Designing a nanobody against a Dabb family protein

The target is a Dabb family protein from Flavobacteriaceae.

Target sequence: MEKTNNIEEKFIHLVYFWLKHPENTNDRKAFEQAMQKFLNTTKFAHNKHFGKPAATKRPVVDDSYTYCLKVTFKDIDEHNNYQIEPAHKLFIEEAKPLWERVLIYDSEM

Starting nanobody, numbered sequentially along the chain: QVQLVESGGGLVQPGGSLRLSCAASGFTLSIGTVAWFRQAPGKEREGVSWLMKSWDFTTYVDSVKDRFTISRHNANNTVYLQMNMLKPEDTAIYYCAAIRRGAYSLREGDYDYWGQGTQVTVSS

Predicted starting complex, target first:
């Protein structure tokens, strides 16, 4: 078991995005390109996951979102630096025309 | 329990300006997004502008872009809608609405708290 990964998951930042037009392939490309550029550029996020709803079909599973982002931080200071990064602000400007709804959860050990 | 009170509506000539205020009270730290909606006579209510507090970003419906500005004043828990270059088609009841912390939505159905509305009339 990799202890470094466990330490870096003490603060989890989860974001769910709903696109205005989730069936539009150009909008999906634009969102994914903006996200990939951001994740390649950010200096503060670790243990990154960018995905879509899994193929689970249980009634208790909410699969209505378009994309899920999970990133982790060592602590709240790293989270705060991530939020004010120019790369993060650029991502928001590029992606916000595409999304209809956003939901954020932050969790720490 | 959050309460929203709009003010600043009124009668204005085409090309004029108005500033609407949305004052929040109660558990205001629970508010994540504040939005303005409007309903013109005989029409469905529509979104006008949205401000997400966490990411401090704003969104506008195309018909008001570059004419309306949403902003906030944290010290008094008030969100403003500055409306410039007003047109007769901007005539409507304007509602302030809010959704809980951590959430953002363009859809009026996702909003938990609503003001009573303020009338804006743009007429010669």

Every structure and outcome here reflects how a prediction model sees the interface, and none is a laboratory measurement.

Problem 1. What does Phe57Met, in the binder's CDR2 loop, do to the starting design?

Solution. The modelled interface improves, and this variant becomes the incumbent, the design on which the next round builds. Methionine lies against the same target residues as phenylalanine: Ile92 and Lys96 in a helix, and Trp99 in a loop. Since the partners are unchanged, the gain may come from a flexible hydrophobic chain fitting this surface more easily than a rigid ring.

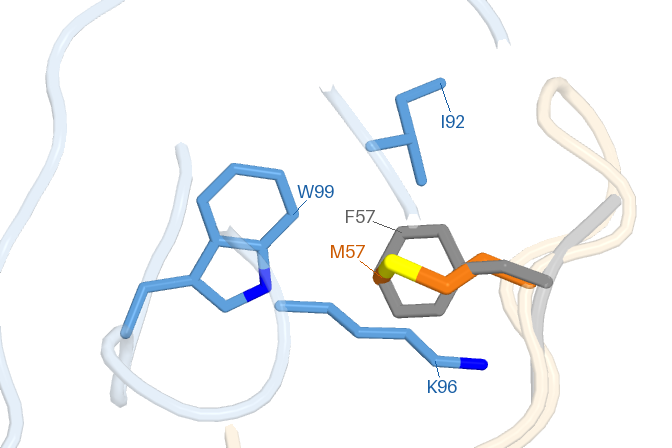
Phe57Met beside target Ile92, Lys96 and Trp99, with the old side chain in gray, the new one in orange and target residues in blue. Only one of the repeated predictions is pictured each time, with dashes for its possible hydrogen bonds; the description keeps to bonds found in a majority of the models.

Problem 2. How do Arg100Ser and Tyr104Val, both in the binder's CDR3 loop, fare together?

Solution. They come out far behind in the prediction, with no reliable placement on the target. In the incumbent, Arg100 only grazes target Leu103 and Tyr105, whereas Tyr104 rests against target Trp99, Arg101 and Val102 and pairs with the Val102 backbone through a hydrogen bond. Losing the ring looks the likelier cause, though this round cannot separate the substitutions.

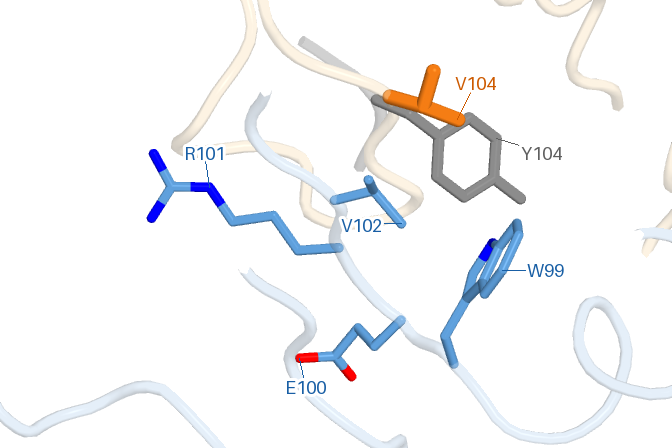
Tyr104Val with target Trp99, Glu100, Arg101 and Val102.

Problem 3. What happens when Thr58Asn in CDR2 accompanies Leu106Phe in CDR3?

Solution. The variant is a much poorer predicted binder, and its position is uncertain. The incumbent's Thr58 hydrogen-bonds through its backbone to target Lys96. Its Leu106 sits against target Lys20 and Glu100 and bonds backbone to backbone with the latter. A stiff ring may fit badly beside those long side chains, but asparagine could also be responsible.

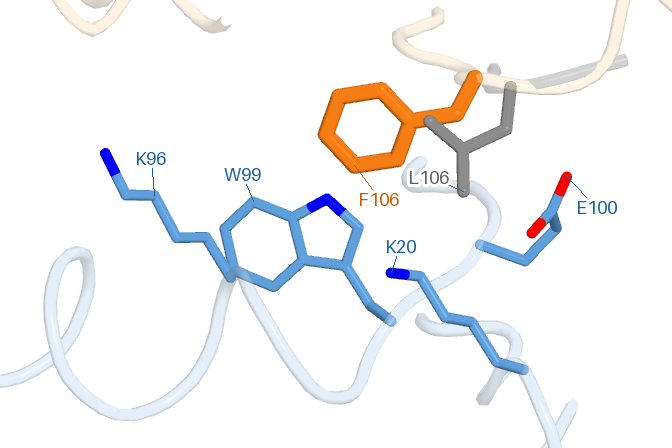
Leu106Phe near target Lys20, Lys96, Trp99 and Glu100.

Problem 4. What follows from the neighbouring CDR3 substitutions Ser105Tyr and Leu106Met?

Solution. The modelled interface deteriorates sharply, and no trustworthy arrangement emerges. Binder Ser105 ordinarily just brushes target Glu100 and Arg101, but it lies between two residues that hydrogen-bond to the target backbone. A bulky tyrosine might disturb that pairing. Methionine is the milder chemical change, although its effect is not isolated.

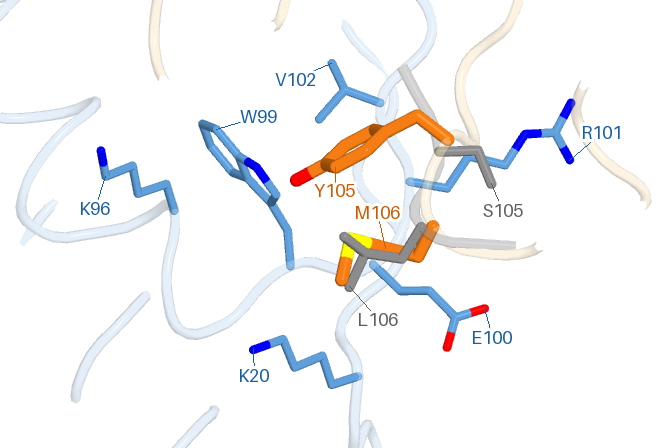
Leu106Met and Ser105Tyr laid onto the earlier design's pose, near target Lys20, Glu100 and Arg101.

Problem 5. How does the binder respond to Gly102Trp with Tyr104Ile in CDR3?

Solution. The pair is expected to hurt greatly, and the model cannot settle on a bound position. The incumbent's Gly102 forms a backbone hydrogen bond with Ile104 on a target strand, a close approach that may leave little room for tryptophan. Meanwhile, isoleucine lacks the broad face that tyrosine offers target Trp99. Either change could account for the loss.

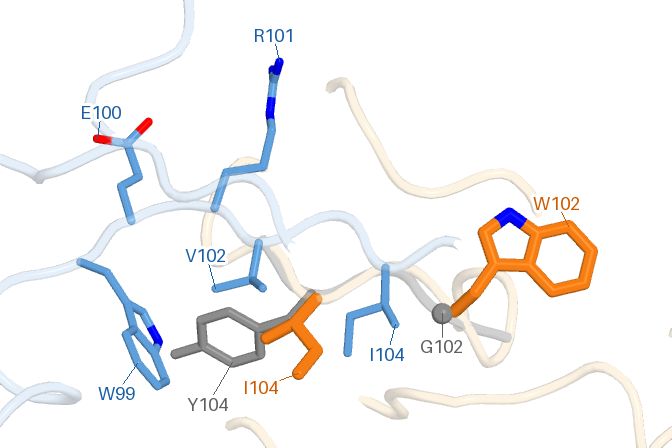
Tyr104Ile and Gly102Trp with target Trp99, Arg101, Val102 and Ile104.

Problem 6. What is the effect of two prolines, Thr58Pro in CDR2 and Glu108Pro in CDR3?

Solution. The variant comes out behind in the prediction. Binder position 58 keeps its backbone bond to target Lys96, and position 108 has no lasting target contact before or after. Binder Asp110 gains a salt bridge to target Arg101, but Met57 loses touch with target Trp99. Proline at 58 may restrict the backbone enough to shift its neighbour.

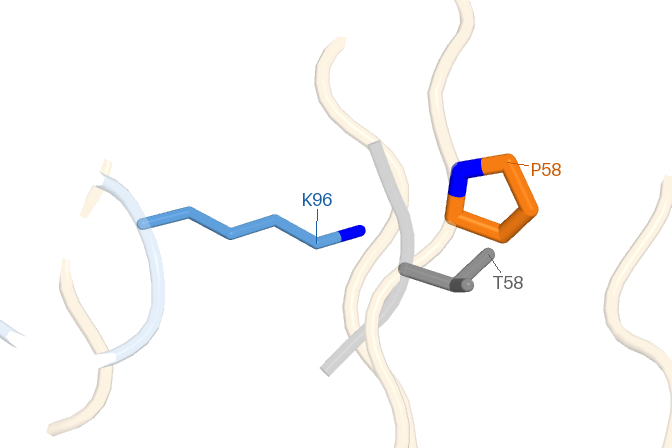
Thr58Pro beside target Lys96.

Problem 7. What does the CDR3 substitution Tyr104Glu do alone?

Solution. It gives a far poorer predicted binder, with no dependable docking. Tyrosine covers target Trp99, Arg101 and Val102, whereas glutamate brings a smaller, charged group to this partly hydrophobic patch. Any attraction to target Arg101 apparently cannot replace the ring's packing.

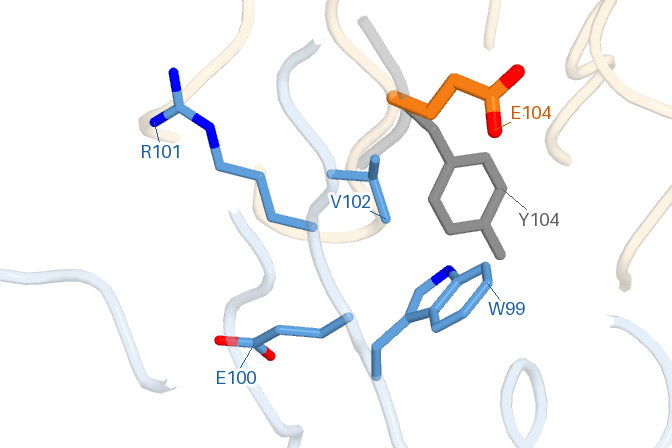
Tyr104Glu among target Trp99, Glu100, Arg101 and Val102.

Problem 8. Where do Arg100Asp and Tyr104Ser, both in CDR3, leave the design?

Solution. It falls far behind in the prediction. Binder Asp100 has no stable partner, while Ser104 keeps its contact and backbone bond with target Val102 but no longer reaches Trp99 or Arg101. Binder Leu106 also loses target Lys20 and Glu100, backbone bond included. New contacts, such as binder Trp55 with target Val15, do not make up the difference. The tyrosine may therefore help seat the adjoining stretch of loop.

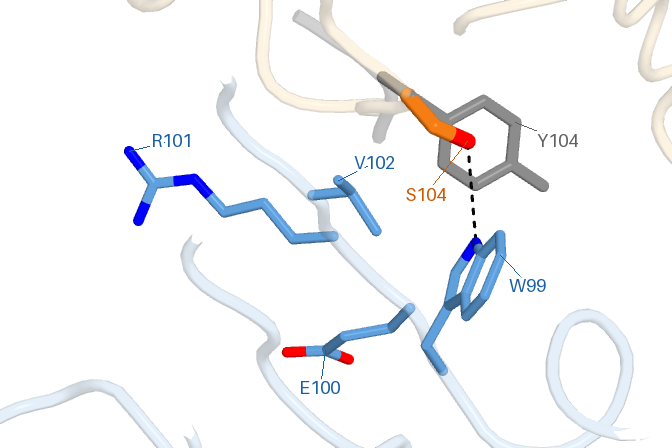
Tyr104Ser with target Trp99, Glu100, Arg101 and Val102.

Problem 9. How does Arg100Ser in CDR3 fare by itself?

Solution. The prediction is essentially unchanged, and the incumbent stays. Serine gives up arginine's faint contact with target Leu103 and Tyr105 at no evident cost. This points to Tyr104Val as the damaging substitution in round 2.

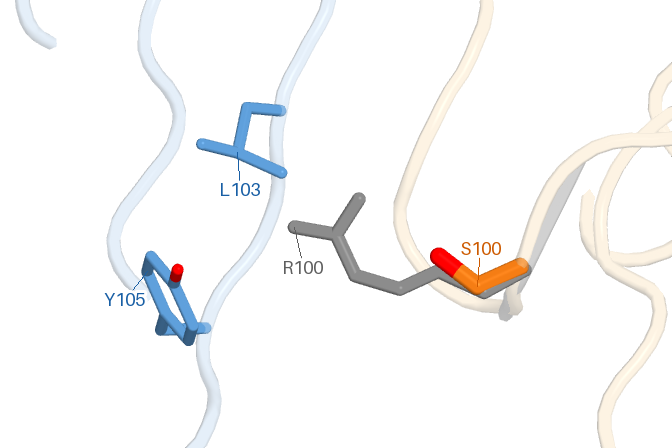
Arg100Ser near target Leu103 and Tyr105.

Problem 10. What comes of placing a positive charge in CDR3 with Tyr104Lys?

Solution. The modelled interface deteriorates severely, leaving the binder's placement unresolved. Lysine has a long carbon chain but no flat surface for target Trp99, and its charge would lie near target Arg101. Since both charges fare badly here, the missing ring is a plausible common cause.

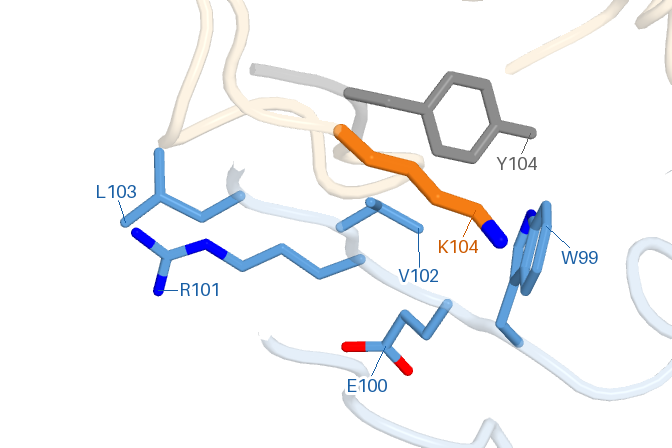
Tyr104Lys laid onto the earlier design's pose, with target Trp99, Glu100, Arg101, Val102 and Leu103.

Problem 11. How do the adjacent CDR2 substitutions Met57Trp and Thr58Gln compare with the incumbent?

Solution. They are expected to hurt badly, and no convincing complex forms in the model. Tryptophan may be too bulky for the spot methionine occupies against target Ile92, Lys96 and Trp99, which would agree with round 1. Glutamine could in principle keep the backbone bond to Lys96, but its share of the result is unknown.

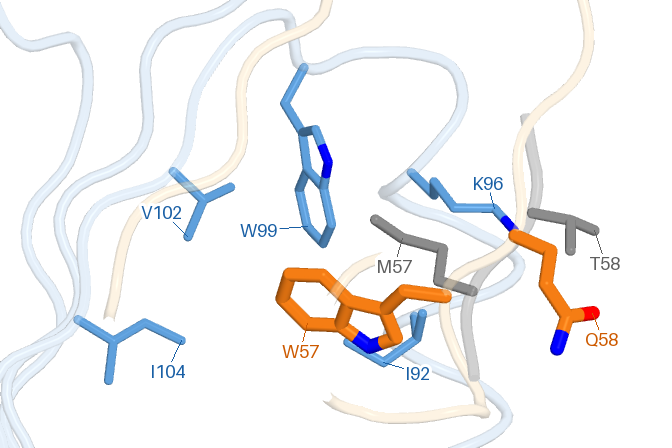
Met57Trp and Thr58Gln near target Ile92, Lys96 and Trp99.

Problem 12. What happens when Leu106Met is paired with Glu108Pro in CDR3?

Solution. The variant is a better predicted binder, and both substitutions join Met57 in the incumbent. Met106 retains leucine's contacts with target Lys20 and Glu100, including the backbone bond, while Pro108 has no steady partner. The contacts thus do not explain the gain. Methionine may fit more comfortably, or proline may steady the loop. Each has appeared in a losing pair, which now casts suspicion on Ser105Tyr in round 4 and Thr58Pro in round 6.

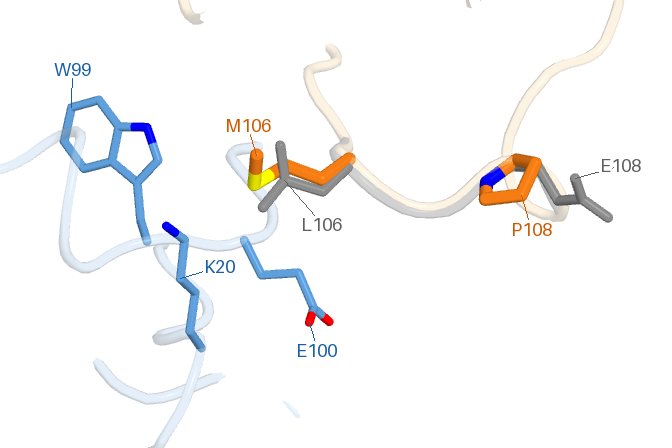
Leu106Met and Glu108Pro with target Lys20, Trp99 and Glu100.

Problem 13. What results from Thr58Gln in CDR2 together with Met106Arg in CDR3?

Solution. The prediction comes out about level, so neither is kept. Both positions hold their backbone bonds, and Arg106 still lies against target Lys20 and Glu100, though close to the lysine's like charge. Binder Thr59 and Ser105 gain contacts with target Lys96 and Arg101 respectively, while binder Met52 and Gly102 lose their links to target Ile104. These shifts may cancel. Glutamine's apparent acceptability also makes Met57Trp the likelier culprit in round 11.

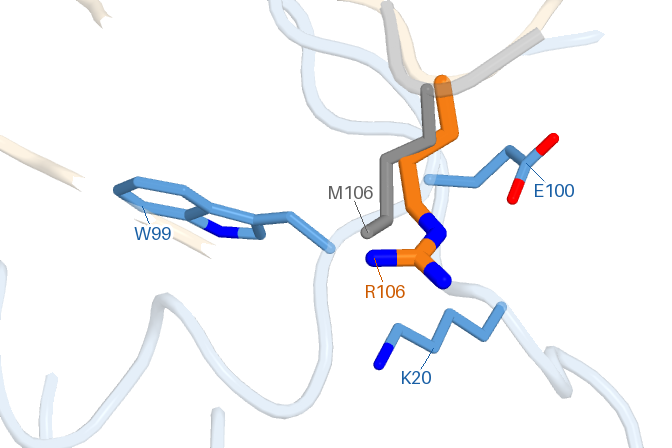
Met106Arg beside target Lys20, Trp99 and Glu100.

Problem 14. How does CDR3 take two small polar residues, Gly102Ser and Tyr104Asn?

Solution. The variant trails far behind in the prediction and cannot be placed with confidence. The incumbent's Tyr104 spans target Trp99, Glu100, Arg101 and Val102, a surface asparagine is probably too small to cover. Serine might also disturb the backbone bond to target Ile104, but that cannot be judged separately.

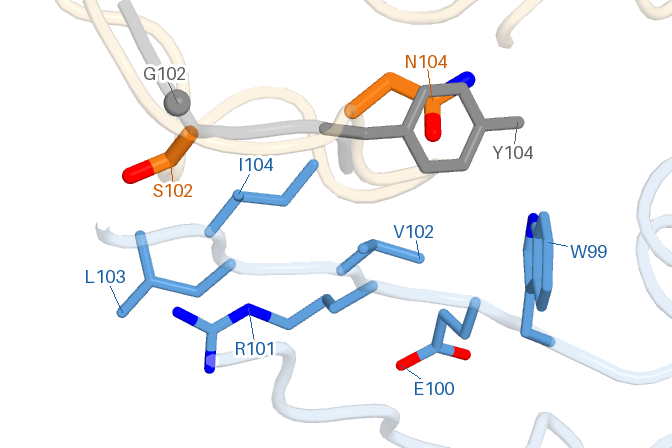
Tyr104Asn and Gly102Ser laid onto the earlier design's pose, along target Trp99 to Ile104.

Problem 15. What about Gly102Asn and Tyr104Leu at the same binder positions?

Solution. The modelled interface deteriorates greatly. Both backbone bonds survive, and Asn102 adds a hydrogen bond to the backbone of target Ile104. However, Leu104 reaches only target Val102, and binder Met52, Trp55 and Met106 lose their packing against target Ile104, Val102 and Glu100 respectively. Backbone pairing seems insufficient without broad side-chain contact around it.

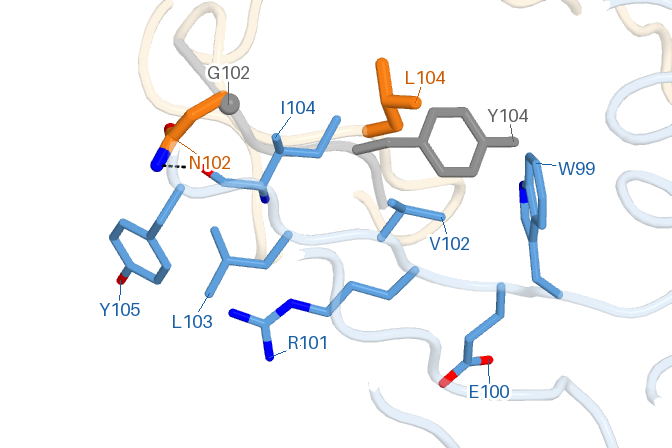
Tyr104Leu and Gly102Asn along target Trp99 to Tyr105.

Problem 16. What does Tyr104Lys do in company with Asp110Phe, also in CDR3?

Solution. Together they make a much poorer predicted binder, with no credible bound arrangement. Binder Asp110 only skims target Arg101 in the incumbent, though replacing it removes a complementary charge. Tyr104Lys is very damaging alone in round 10, and a ring at 110 evidently offers no rescue.

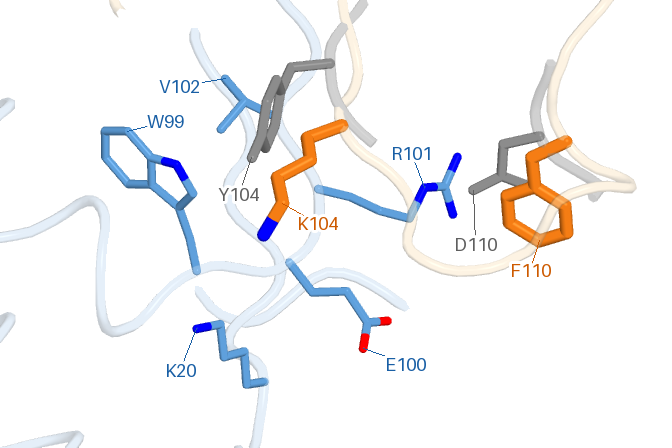
Tyr104Lys and Asp110Phe laid onto the earlier design's pose, near target Trp99, Glu100, Arg101 and Val102.

Problem 17. How do Met52Phe in CDR2 and Met106Lys in CDR3 perform?

Solution. The pair is expected to hurt. Phe52 touches target Ile104, as methionine does. Lys106 keeps its contact and backbone bond with target Glu100 but stops packing against Lys20, whose positive charge remains close. Since arginine seems tolerated in round 13, repulsion alone is an incomplete explanation. The lost packing or the stiffer residue at 52 may matter.

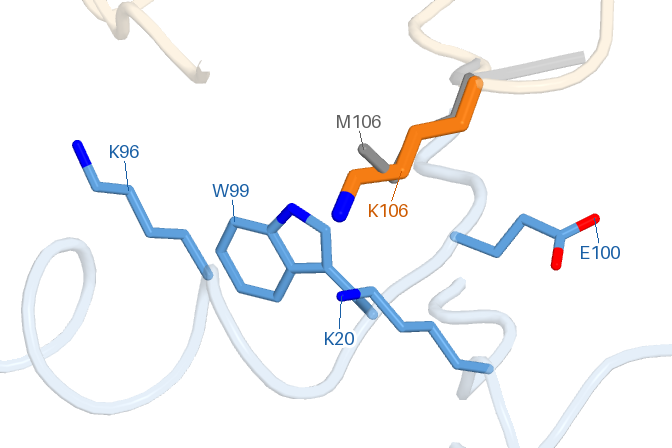
Met106Lys with target Lys20, Lys96, Trp99 and Glu100.

Problem 18. What is the outcome of Leu29Glu in CDR1 with Ala103Leu in CDR3?

Solution. The variant comes out ahead in the prediction and becomes the incumbent. Alanine scarcely reaches target Val102 and Leu103, whereas the new leucine lies against target Arg101 and Leu103. Binder Arg107 gains contact with target Arg101 as Tyr104 loses it, and binder Met52 parts from target Ile104. Added hydrophobic cover on the strand is a plausible reason for the gain. Binder position 29 has no consistent target contact in either form, but an indirect contribution remains possible.

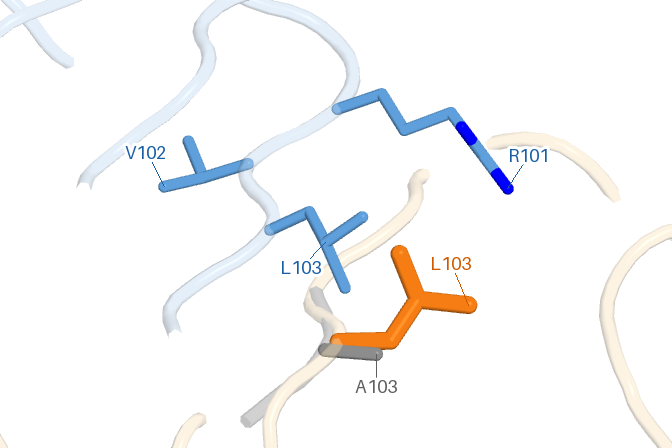
Ala103Leu beside target Arg101, Val102 and Leu103.

Problem 19. What do Gly102Asp and Leu103Ile do in the binder's CDR3?

Solution. The modelled interface deteriorates steeply, and the incumbent stands. Asp102 keeps the backbone bond to target Ile104 and also presses against that residue. Ile103 still touches target Leu103, but both it and binder Arg107 lose target Arg101. The loop may depend on glycine's backbone freedom, leucine's reach, or both.

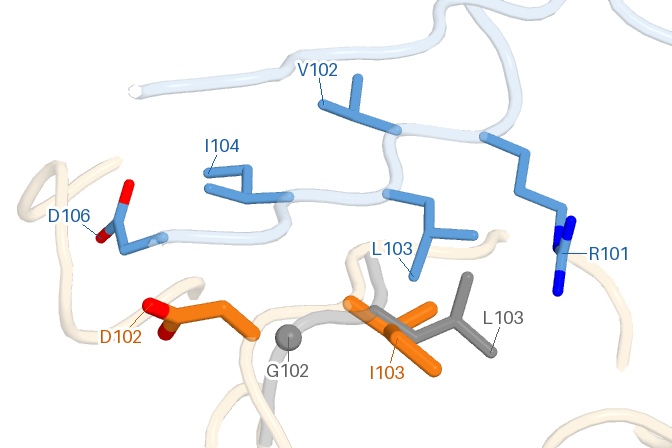
Gly102Asp and Leu103Ile with target Arg101, Val102, Leu103, Ile104 and Asp106.

The best design overall is the incumbent from round 18, carrying Leu29Glu, Phe57Met, Ala103Leu, Leu106Met and Glu108Pro. It is a far better predicted binder than the starting nanobody, and its interface is modelled with confidence.

Final sequence: QVQLVESGGGLVQPGGSLRLSCAASGFTESIGTVAWFRQAPGKEREGVSWLMKSWDMTTYVDSVKDRFTISRHNANNTVYLQMNMLKPEDTAIYYCAAIRRGLYSMRPGDYDYWGQGTQVTVSS

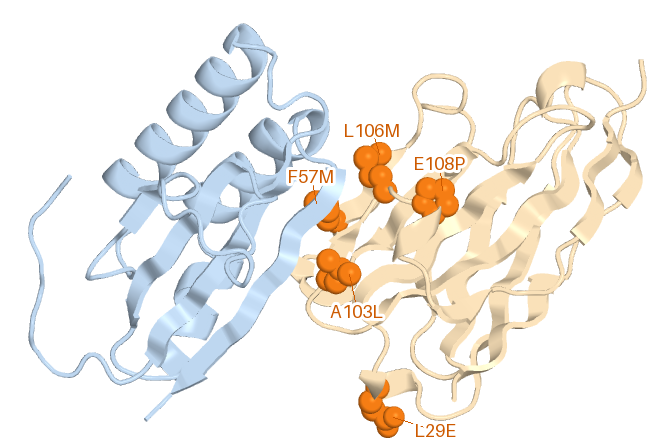
The whole final complex, with the target in pale blue, the binder in pale orange and side chains that differ from the start as orange spheres.

The predictions favor a binder that covers the target's helix and Trp99 with CDR2 while pairing CDR3 with a target strand. In CDR2, Trp55 nestles against target His88, Ile92, Trp99 and Ile104 and hydrogen-bonds to Gln83, although no round tests its replacement. Binder position 57 does best with flexible, hydrophobic methionine. Position 58 works through its backbone and appears to accept threonine or glutamine.

In CDR3, the predictions favor backbone hydrogen bonds from binder positions 102, 104 and 106 to target Ile104, Val102 and Glu100. Tyrosine at 104 is the clearest preference: every variant lacking it falls far behind, though no other aromatic residue is tried. Glycine is the safest choice at 102, with the caution that it is never changed alone. Leucine at 103 and methionine at 106 supply packing, and each arrives in a favorable pair, with Glu29 and Pro108 respectively. Binder Arg107 and Asp110 add salt bridges to target Glu100 and Arg101, although Arg107 also sits near the like charge of Arg101.

Above all, the predictions argue against a small, aliphatic or charged residue at binder position 104. On the weaker evidence of paired substitutions, they also discourage bulky rings at 57, 105 and 106, proline at 58, and changes that draw CDR3 away from target Lys20, Glu100 and Arg101.